User: The target is the tRNA (guanine-N(7)-)-methyltransferase of Mesomycoplasma hyopneumoniae: MRLRNIPDALERIQNQNLLVKTPWNIDDSWIIEIGMGKGKMISQLAFDNPNKNFLGVEKYPSAAVKSIKYVKKYNLSNFFILISDAKDLLDQIKGKANTIWLTFPDPWPKNRHYKRRLTYKDFLKIYANLLVKDGILKLKTDNLKFFEFSIESLKENGWKITYQTNDLHNSLVNSSNIKTTYEEKWVNLNYKIHYLEAIFI
The starting design is an antibody Fv: VH: QVQLVQSGAEVKKPGSSVKVSCKASGGDDDNSYIIWVRQAPGQGLEWMGRINTFNGITNYAQKFQGRVTITADKSTTTAYMELSSLRSEDTAVYYCARRDLPKPPTGPDDWGQGTLVTVSS VL: DIQMTQSPSTLSASVGDRVTITCRASQSISSWLAWYQQKPGKAPKLLIYKASKLASGVPSRFSGSGSGTEFTLTISSLQPDDFATYYCQQLYALPFTFGQGTKLEIK

Structure prediction before any mutation:
């Protein structure tokens, strides 16, 4: 899907006081979604978990600006936006979060693009430095090859997979799953969503 | 340590409004939750609502929805709680409390001294 | 709303006693519970957060335990300064409700 350019998107986010000032301090009350997109899932998580703080990381202001409607709909006092590339996060964020979500990341299906995948070792090192001890990395994807790459990359780079399923919506953990708009569409079309949880050891 | 200083006691008639202020000093940022809690005479604590001073967004207990307005002025580091359509059962001590936004997830640990609001004819 | 029920409502004890106050949630709140001490005419003071973690400056005779729906506050050896009313608060779901309080009185 092509993202429509919204020329004043960054300014609109700033005017809503949602854009964090970097470096931003966090602790184990924080949940990070990398590639938050339009922010439907992280907004629902923030609504359901008012005792925690949520940081949506998005590279493109034109995607992130769409989350303002959820902030207003749900009165989200605990949701914040960081406009950044994932590779730069250690310069942007200080402290350690409880959980990092990777939700439907770009699979980069060509083998020559493997270093761009958000589960490539360079990114896994970043996540390990941003998580508390026993903090959890969570991945949802509809792409089986990317899921298999991610499992191998995690195992090779010091992560223990504590849960995995190739079919989230028919699993025991689905009762706690919050669907994205993208995810709802694919589930209604009978696509399987792959899910894992991992900790760095 | 952040100090929270509240406005003084008030006597109000039923049907009127009250606006209690809560000035913070001693902190170096404006990134916090300011929480309002009340306590009727001889009764327990009752959570009313909060404001995030960074984004200005409020959450209210359903019981007070439509009657309470919580605001914050970053330039003066002061939060306000306004309660409208006052009734005799709104007689209580009103507390503000603060939780630092970037720090560990504790309950509020900086409290104002309380403001007695008496609603009587 | 999550209801928080404390027991007992009033507790009489002597200096040096070990006392235990309980707090029950109407649904699981994991470990998102705080304990407060309040003396007459004063604001509450945070004692315990995340069910078991001692707040800064609080004496080590105070401790907390529990998770899910059942929580306890324990004072291992009661001191004269500890006669007060104690409140639990759940910090799991809005509104962040308090228990009704437990008044700890000198025997």
């Amino acid at each position: 899907m092509r993202l429509r350019n919204i020329p004043d998107a960054l300014e609109r986010i700033q005017n809503q006081n949602l854009l964090v000032k970097t470096p931003w301090n966090i602790d184990d009350s924080w949940i990070i979604e990398i590639g938050m997109g339009k922010g439907k899932m992280i907004s629902q998580l923030a609504f359901d978990n008012p005792n925690k703080n949520f940081l949506g990381v998005e590279k493109y202001p034109s995607a992130a600006v769409k989350s303002i409607k959820y902030v207003k709909k749900y009165n989200l006092s605990n949701f914040f936006i960081l406009i950044s590339d994932a590779k730069d996060l250690l310069d942007q964020i200080k402290g350690k979060a409880n959980t990092i979500w990777l939700t439907f990341p770009d699979p980069w299906p060509k083998n020559r693009h493997y270093k761009r995948r958000l589960t490539y070792k360079d990114f896994l090192k970043i996540y390990a430095n941003l998580l508390v001890k026993d903090g959890i990395l969570k991945l949802k994807t509809d792409n089986l090859k990317f899921f298999e790459f991610s499992i191998e990359s995690l195992k090779e780079n010091g992560w223990k997979i504590t849960y995995q399923t190739n079919d989230l919506h028919n699993s025991l953990v689905n009762s706690s799953n919050i669907k994205t708009t993208y995810e709802e569409k694919w589930v209604n079309l009978n696509y399987k969503i792959h899910y894992l949880e991992a900790i760095f050891i | 340590q952040v100090q929270l200083v509240q406005s003084g006691a008030e006597v109000k008639k039923p049907g009127s409004s009250v606006k209690v202020s809560c000035k913070a000093s001693g902190g170096d940022d404006d990134n916090s939750y300011i929480i309002w809690v009340r306590q009727a005479p001889g009764q327990g604590l009752e959570w009313m609502g909060r404001i995030n001073t960074f984004n200005g967004i409020t959450n209210y207990a359903q019981k007070f929805q439509g009657r309470v307005t919580i605001t914050a002025d970053k330039s003066t580091t002061t939060a306000y709680m306004e309660l409208s359509s006052l009734r005799s059962e709104d007689t209580a001590v009103y507390y503000c409390a603060r939780r630092d936004l970037p720090k560990p997830p504790t309950g509020p640990d900086d409290w104002g001294q309380g403001t007695l609001v008496t609603v009587s004819s | 709303d999550i209801q928080m029920t404390q027991s007992p409502s009033t507790l009489s004890a002597s200096v040096g006693d070990r006392v235990t106050i309980t707090c029950r949630a109407s649904q699981s709140i994991s470990s998102w519970l705080a304990w407060y001490q309040q003396k007459p005419g004063k604001a509450p003071k945070l004692l315990i957060y995340k069910a078991s973690k001692l707040a800064s400056g609080v004496p080590s005779r105070f401790s907390g335990s529990g998770s899910g729906t059942e929580f306890t506050l324990t004072i291992s050896s009661l001191q004269p300064d500890d006669f007060a009313t104690y409140y639990c608060q759940q910090l799991y779901a809005l509104p962040f409700t308090f228990g009704q309080g437990t008044k700890l009185e000198i025997k």
How does it sit?

Model: All structures and binding changes here are computed, and none is confirmed by measurement. Numbering is sequential along each chain. Binder residues are marked heavy or light, and the rest are the target's.

The Fv sits mostly on target loops. Heavy Arg50, Asn52, Asn55 and Asn59 all hydrogen-bond to Ser77, with heavy Ile57 alongside. Heavy Phe54 rests against Asn17, Leu19, Trp24 and Phe80, while the light chain covers Pro50 through Lys52.

User: Does the first trial, heavy Y33E, strengthen the hold on the target?

Model: No, predicted binding gets much weaker. Heavy Tyr33 hydrogen-bonds to Asn53, and with glutamate no reliable complex emerges. A shorter, charged side chain probably cannot replace the ring and its hydroxyl.

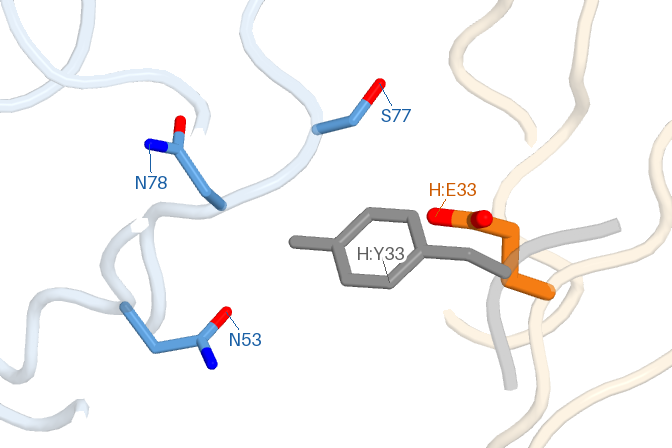
Heavy Y33E near Asn53, Ser77 and Asn78, with the old side chain gray, the new one orange and the target blue. Here and below, any dashes link polar atoms that lie close in one sampled model; the description keeps to bonds found in a majority of the models.

User: Is binding worse or better with heavy L101V + light L94V?

Model: Far worse, by prediction. Heavy position 101 trades Phe80 for Trp30, while light position 94 keeps touching Pro50. Valine's shorter reach may matter, but neither swap can be blamed alone.

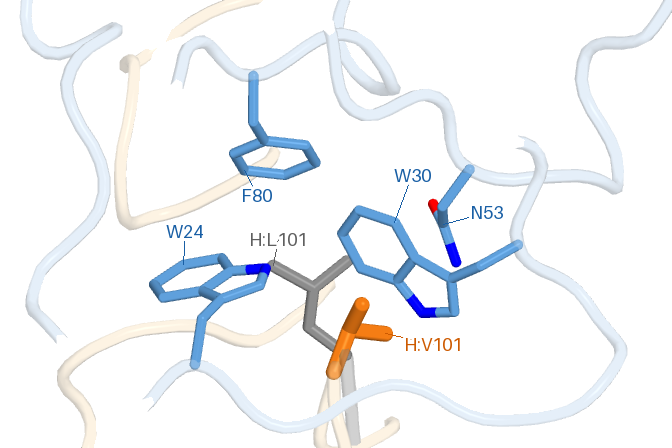
Heavy L101V with Trp24, Trp30, Asn53 and Phe80.

User: Does heavy T58L leave binding unchanged?

Model: No, modelled binding drops sharply. Heavy Thr58 only grazes Asn75, yet leucine leaves the binder's placement uncertain. So slight a contact does not explain the loss.

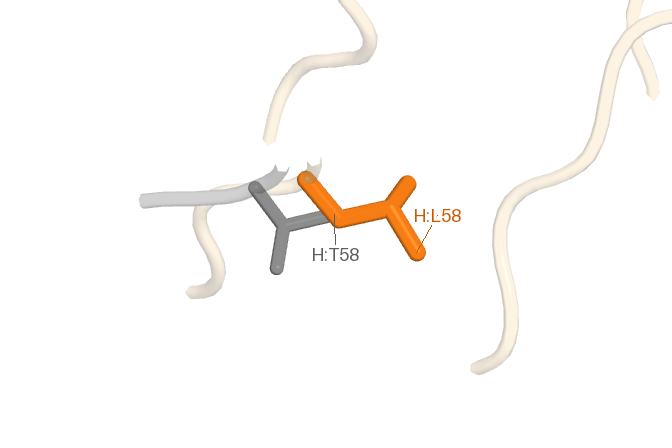
Heavy T58L, with no target residue near enough to draw.

User: What is expected of heavy N55F + heavy P102Y?

Model: Binding is likely much impaired relative to the best design so far. Heavy Asn55 touches Asn17 and hydrogen-bonds to the Ser77 backbone, while heavy Pro102 lies against Asn25. With both swaps, no dependable arrangement appears. Either ring might crowd the interface.

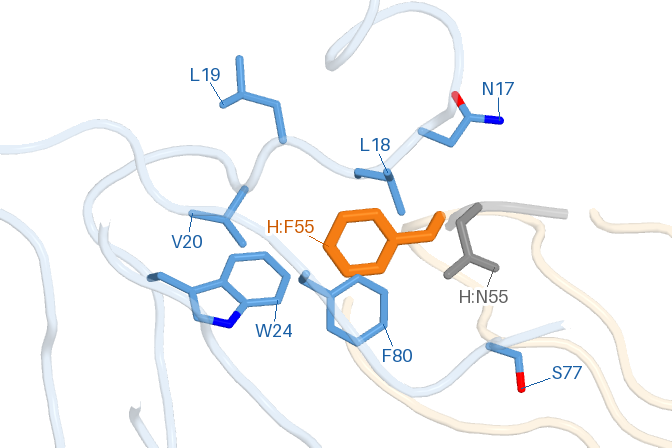
Heavy N55F amid Asn17, Leu19, Trp24, Ser77 and Phe80.

User: Does light L94H strengthen binding?

Model: No, it is predicted to weaken it. Histidine still meets Pro50, but heavy Asn55 loses its bond to the Ser77 backbone. Proline's nonpolar ring may prefer leucine as a neighbor.

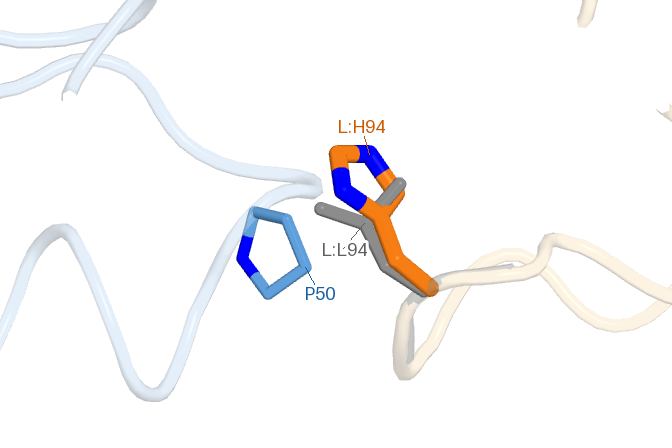
Light L94H beside Pro50.

User: Is heavy I57L worse or better?

Model: Much worse in the prediction. Heavy Ile57 fits against Asn75, Leu76 and Ser77, whereas leucine yields no trustworthy complex. The two are equal in size, so branching probably matters.

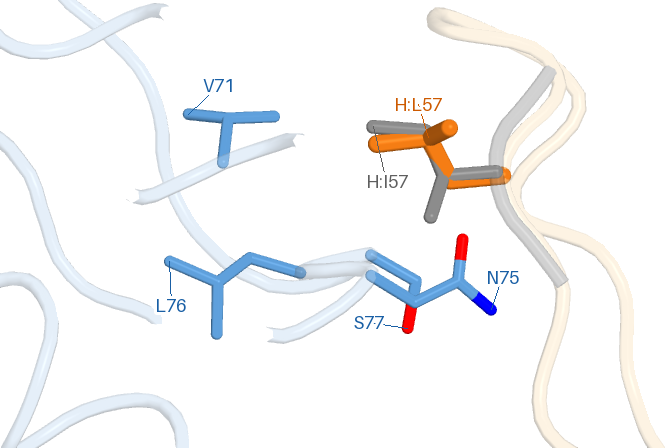
Heavy I57L with Val71, Asn75, Leu76 and Ser77.

User: Does binding stay the same with heavy Y33P?

Model: No, computed binding falls steeply, and the docking becomes uncertain. Proline cannot make tyrosine's hydrogen bond to Asn53, and it may also distort the backbone.

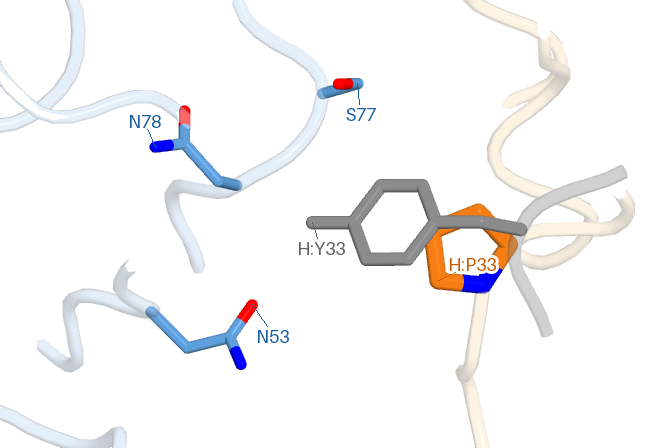
Heavy Y33P near Asn53, Ser77 and Asn78.

User: What is the outlook for heavy K103S + light Y92K?

Model: Binding is likely improved, and both swaps carry forward. Heavy Lys103 only brushes Asp27 and Ser29, whereas serine hydrogen-bonds to Asp27 through its own backbone. Light position 92 skims Pro50 and Asn51 either way. The smaller heavy residue may let its loop settle closer, though the credit cannot be divided.

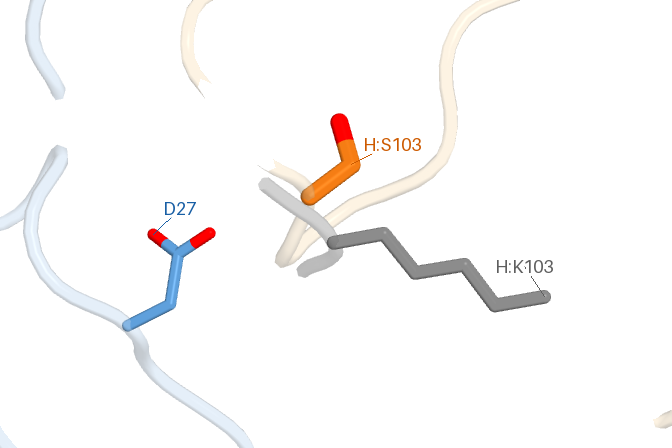
Heavy K103S beside Asp27.

User: Does light L91M + light L94P tighten the hold?

Model: No, predicted binding gets far weaker, with no credible placement. Before the swaps, the light Leu91 backbone hydrogen-bonds to Asn51 and light Leu94 touches Pro50. Proline could reshape this loop, but methionine may contribute too.

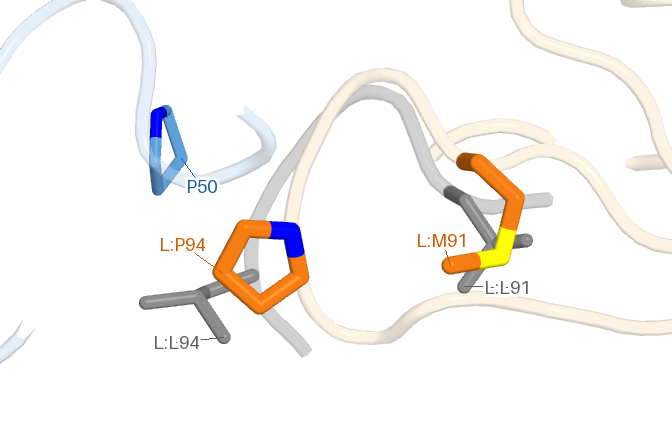
Light L91M + light L94P with Pro50.

User: Is binding worse or better with heavy I57S?

Model: It is predicted to be far worse, and the complex is poorly defined. Serine lacks the nonpolar bulk that heavy Ile57 lays along Asn75 through Ser77. Taken with the leucine trial, this suggests both size and shape count.

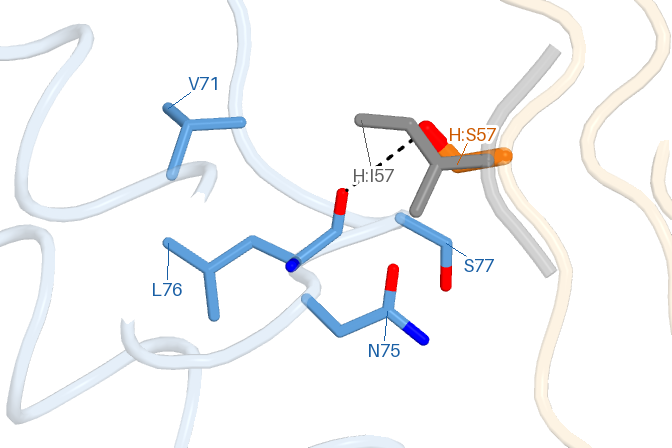
Heavy I57S with Val71, Asn75, Leu76 and Ser77.

User: Does heavy P104S leave binding unchanged?

Model: No, modelled binding goes up, and the swap is kept. Both residues only graze Asp27. Heavy Phe54 even loses Asn17 and Leu18, and heavy Pro102 loses Ile26, so the contacts do not explain the gain. Removing proline may let the loop relax.

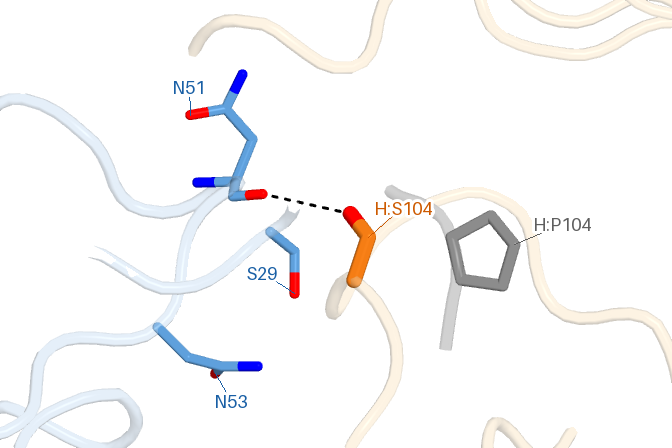
Heavy P104S near Ser29, Asn51 and Asn53, with the old binder overlaid on the new pose.

User: What is expected of heavy N52S + heavy I57S?

Model: Binding is likely much impaired. Both serines touch Ser77, but heavy positions 52 and 55 lose their bonds to its backbone. New bonds from heavy Ser57 and Asn55 to the Leu76 backbone apparently fail to compensate, as do heavy Phe54's regained contacts. Since heavy I57S is damaging alone, the part played by heavy N52S is unclear.

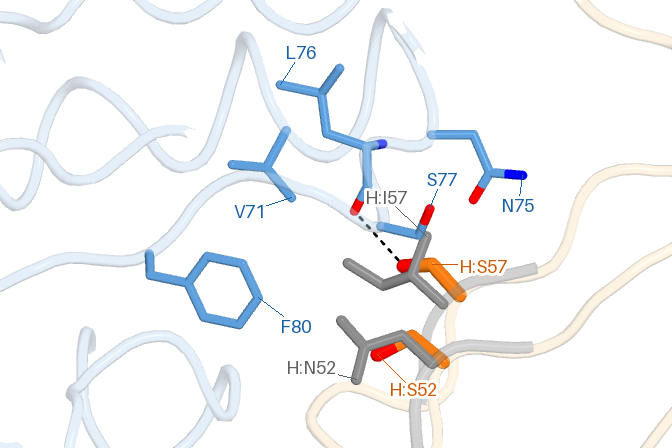
Heavy N52S + heavy I57S with Asn75, Leu76, Ser77 and Phe80.

User: Does heavy T106S strengthen binding?

Model: No, predicted binding stays roughly where it was, so threonine remains. It just brushes Asn51, and serine makes no lasting contact. The methyl group seems to add little.

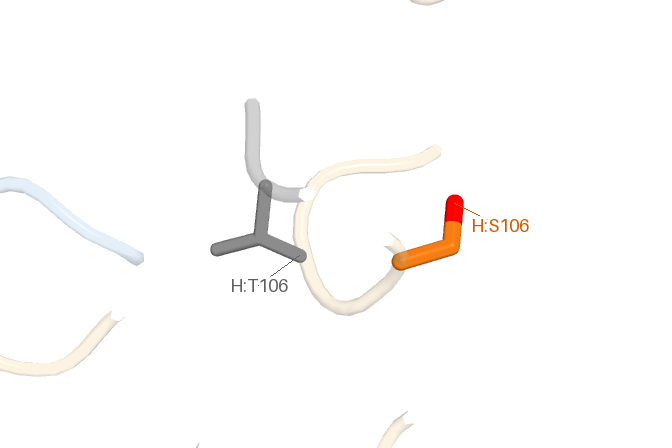
Heavy T106S, with the old binder overlaid on the new pose and no target residue near enough to draw.

User: Is heavy Y33V + heavy R50K worse or better?

Model: Far worse, as modelled. Valine loses tyrosine's bonds to Asn53 and the Ser77 backbone. Lysine keeps arginine's bond to Ser77 but drops the one to the Pro50 backbone, perhaps because a single amine cannot bridge both. Light Phe96 also loses Asn51. New bonds to Asn75 and Asp28 elsewhere seem insufficient, and the two swaps' effects cannot be separated.

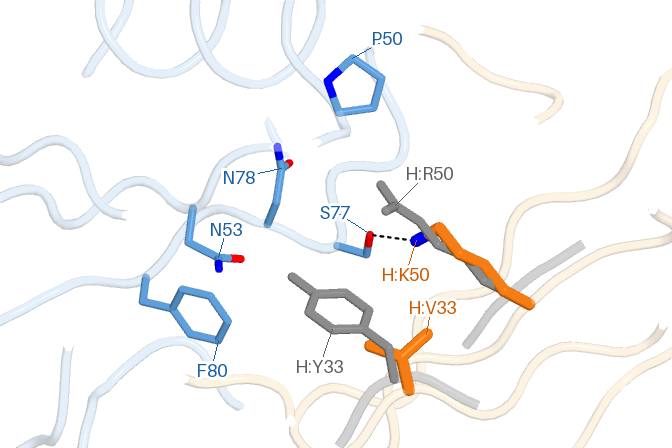
Heavy Y33V + heavy R50K with Pro50, Asn53, Ser77 and Phe80.

User: Is binding unchanged with heavy N55Y?

Model: No, it is expected to fall sharply, and no convincing complex forms. Heavy Asn55 fits between Asn17 and the Ser77 backbone, where an aromatic ring is probably too large. That also fits the earlier pair containing heavy N55F.

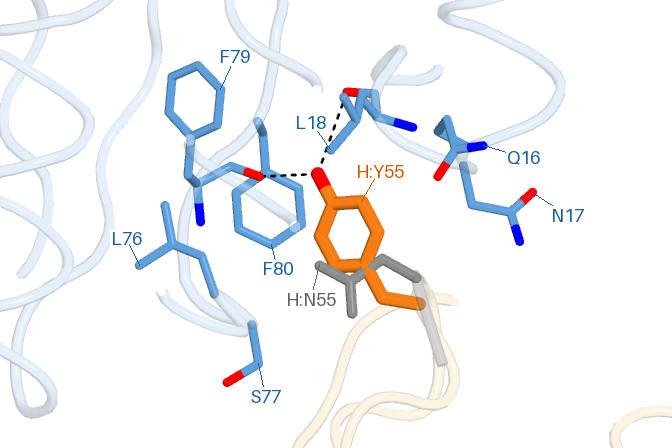
Heavy N55Y with Asn17, Leu18, Ser77 and Phe80.

User: What is the outlook for heavy G107I?

Model: Binding is likely improved, making this the best design so far. Neither residue holds a steady target contact. However, heavy Pro102 regains Ile26 and adds a backbone hydrogen bond to Ser29, and heavy Phe54 regains Asn17. Light Trp32 loses Lys52, and light Lys50 loses its salt bridge to Asp28. Isoleucine may act indirectly by restricting the loop's shape.

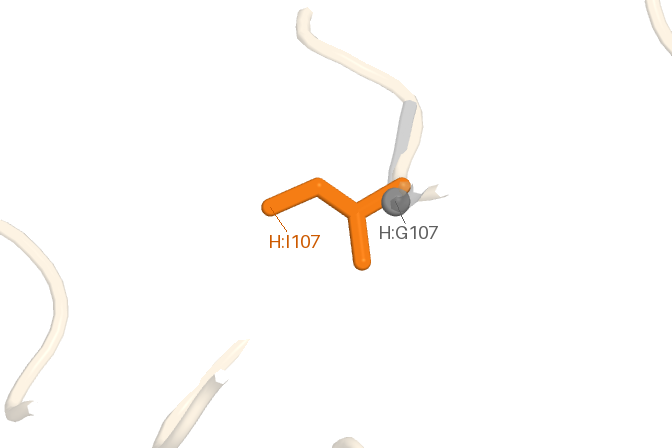
Heavy G107I, with no target residue near enough to draw.

User: Does heavy N52W strengthen the hold?

Model: No, predicted binding gets much weaker. Tryptophan touches Ser77 and Phe80 but gives up asparagine's bond to the Ser77 backbone. Heavy Phe54 loses Trp24 and Phe80, and heavy Arg50 loses its bond to Pro50. The large ring seems to displace its neighbors, outweighing gains such as a salt bridge from heavy Asp30 to Lys21.

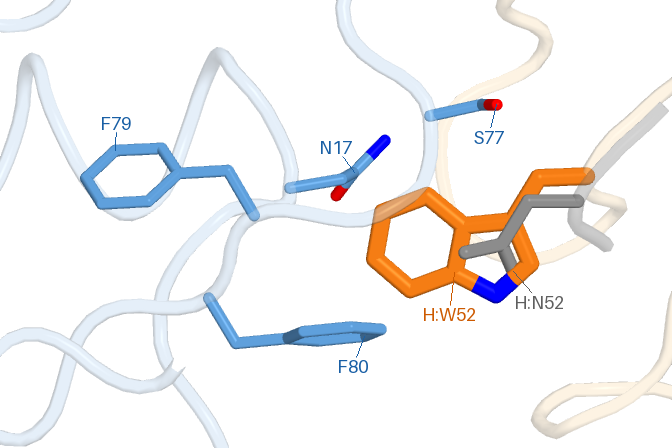
Heavy N52W with Asn17, Ser77, Phe79 and Phe80.

User: Which design is best overall?

Model: The one carrying heavy K103S + heavy P104S + heavy G107I + light Y92K: VH: QVQLVQSGAEVKKPGSSVKVSCKASGGDDDNSYIIWVRQAPGQGLEWMGRINTFNGITNYAQKFQGRVTITADKSTTTAYMELSSLRSEDTAVYYCARRDLPSSPTIPDDWGQGTLVTVSS VL: DIQMTQSPSTLSASVGDRVTITCRASQSISSWLAWYQQKPGKAPKLLIYKASKLASGVPSRFSGSGSGTEFTLTISSLQPDDFATYYCQQLKALPFTFGQGTKLEIK

It is predicted to bind far better than the start, with a confidently modelled interface. Heavy residues 102 through 104 now hydrogen-bond to Ser29, Trp30, Asn51 and Asn53, largely through backbone atoms.

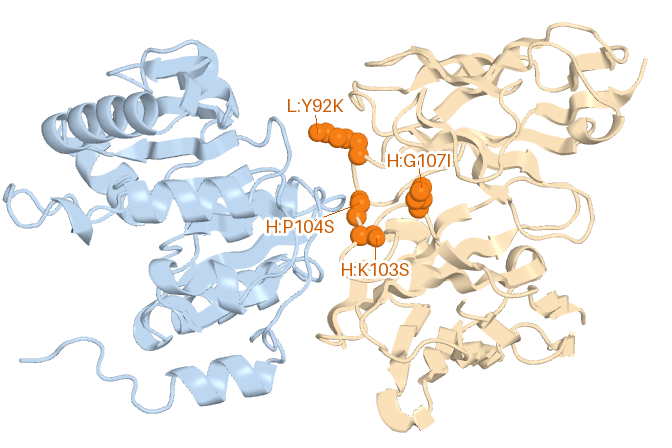
The final complex, with the target pale blue, the binder pale orange and the changed side chains as orange spheres.

User: What does this target want from a binder?

Model: The predictions favor a hydrogen-bond network around Ser77, supplied by heavy Tyr33, Arg50, Asn52, Asn55 and Asn59, with heavy Ile57's branched, nonpolar side chain alongside. The hydrophobic patch at Trp24 and Phe80 is covered by heavy Phe54 and Leu101, while Pro50 and Asn51 are met by light Leu91, Leu94 and Phe96.

The room for predicted gains lies mainly in the third heavy-chain loop, with serine at 104, isoleucine at 107, and serine at 103 when paired with light Lys92. The predictions argue against replacing heavy Tyr33, Ile57 or Thr58, putting large rings at heavy 52 or 55, or placing histidine at light 94.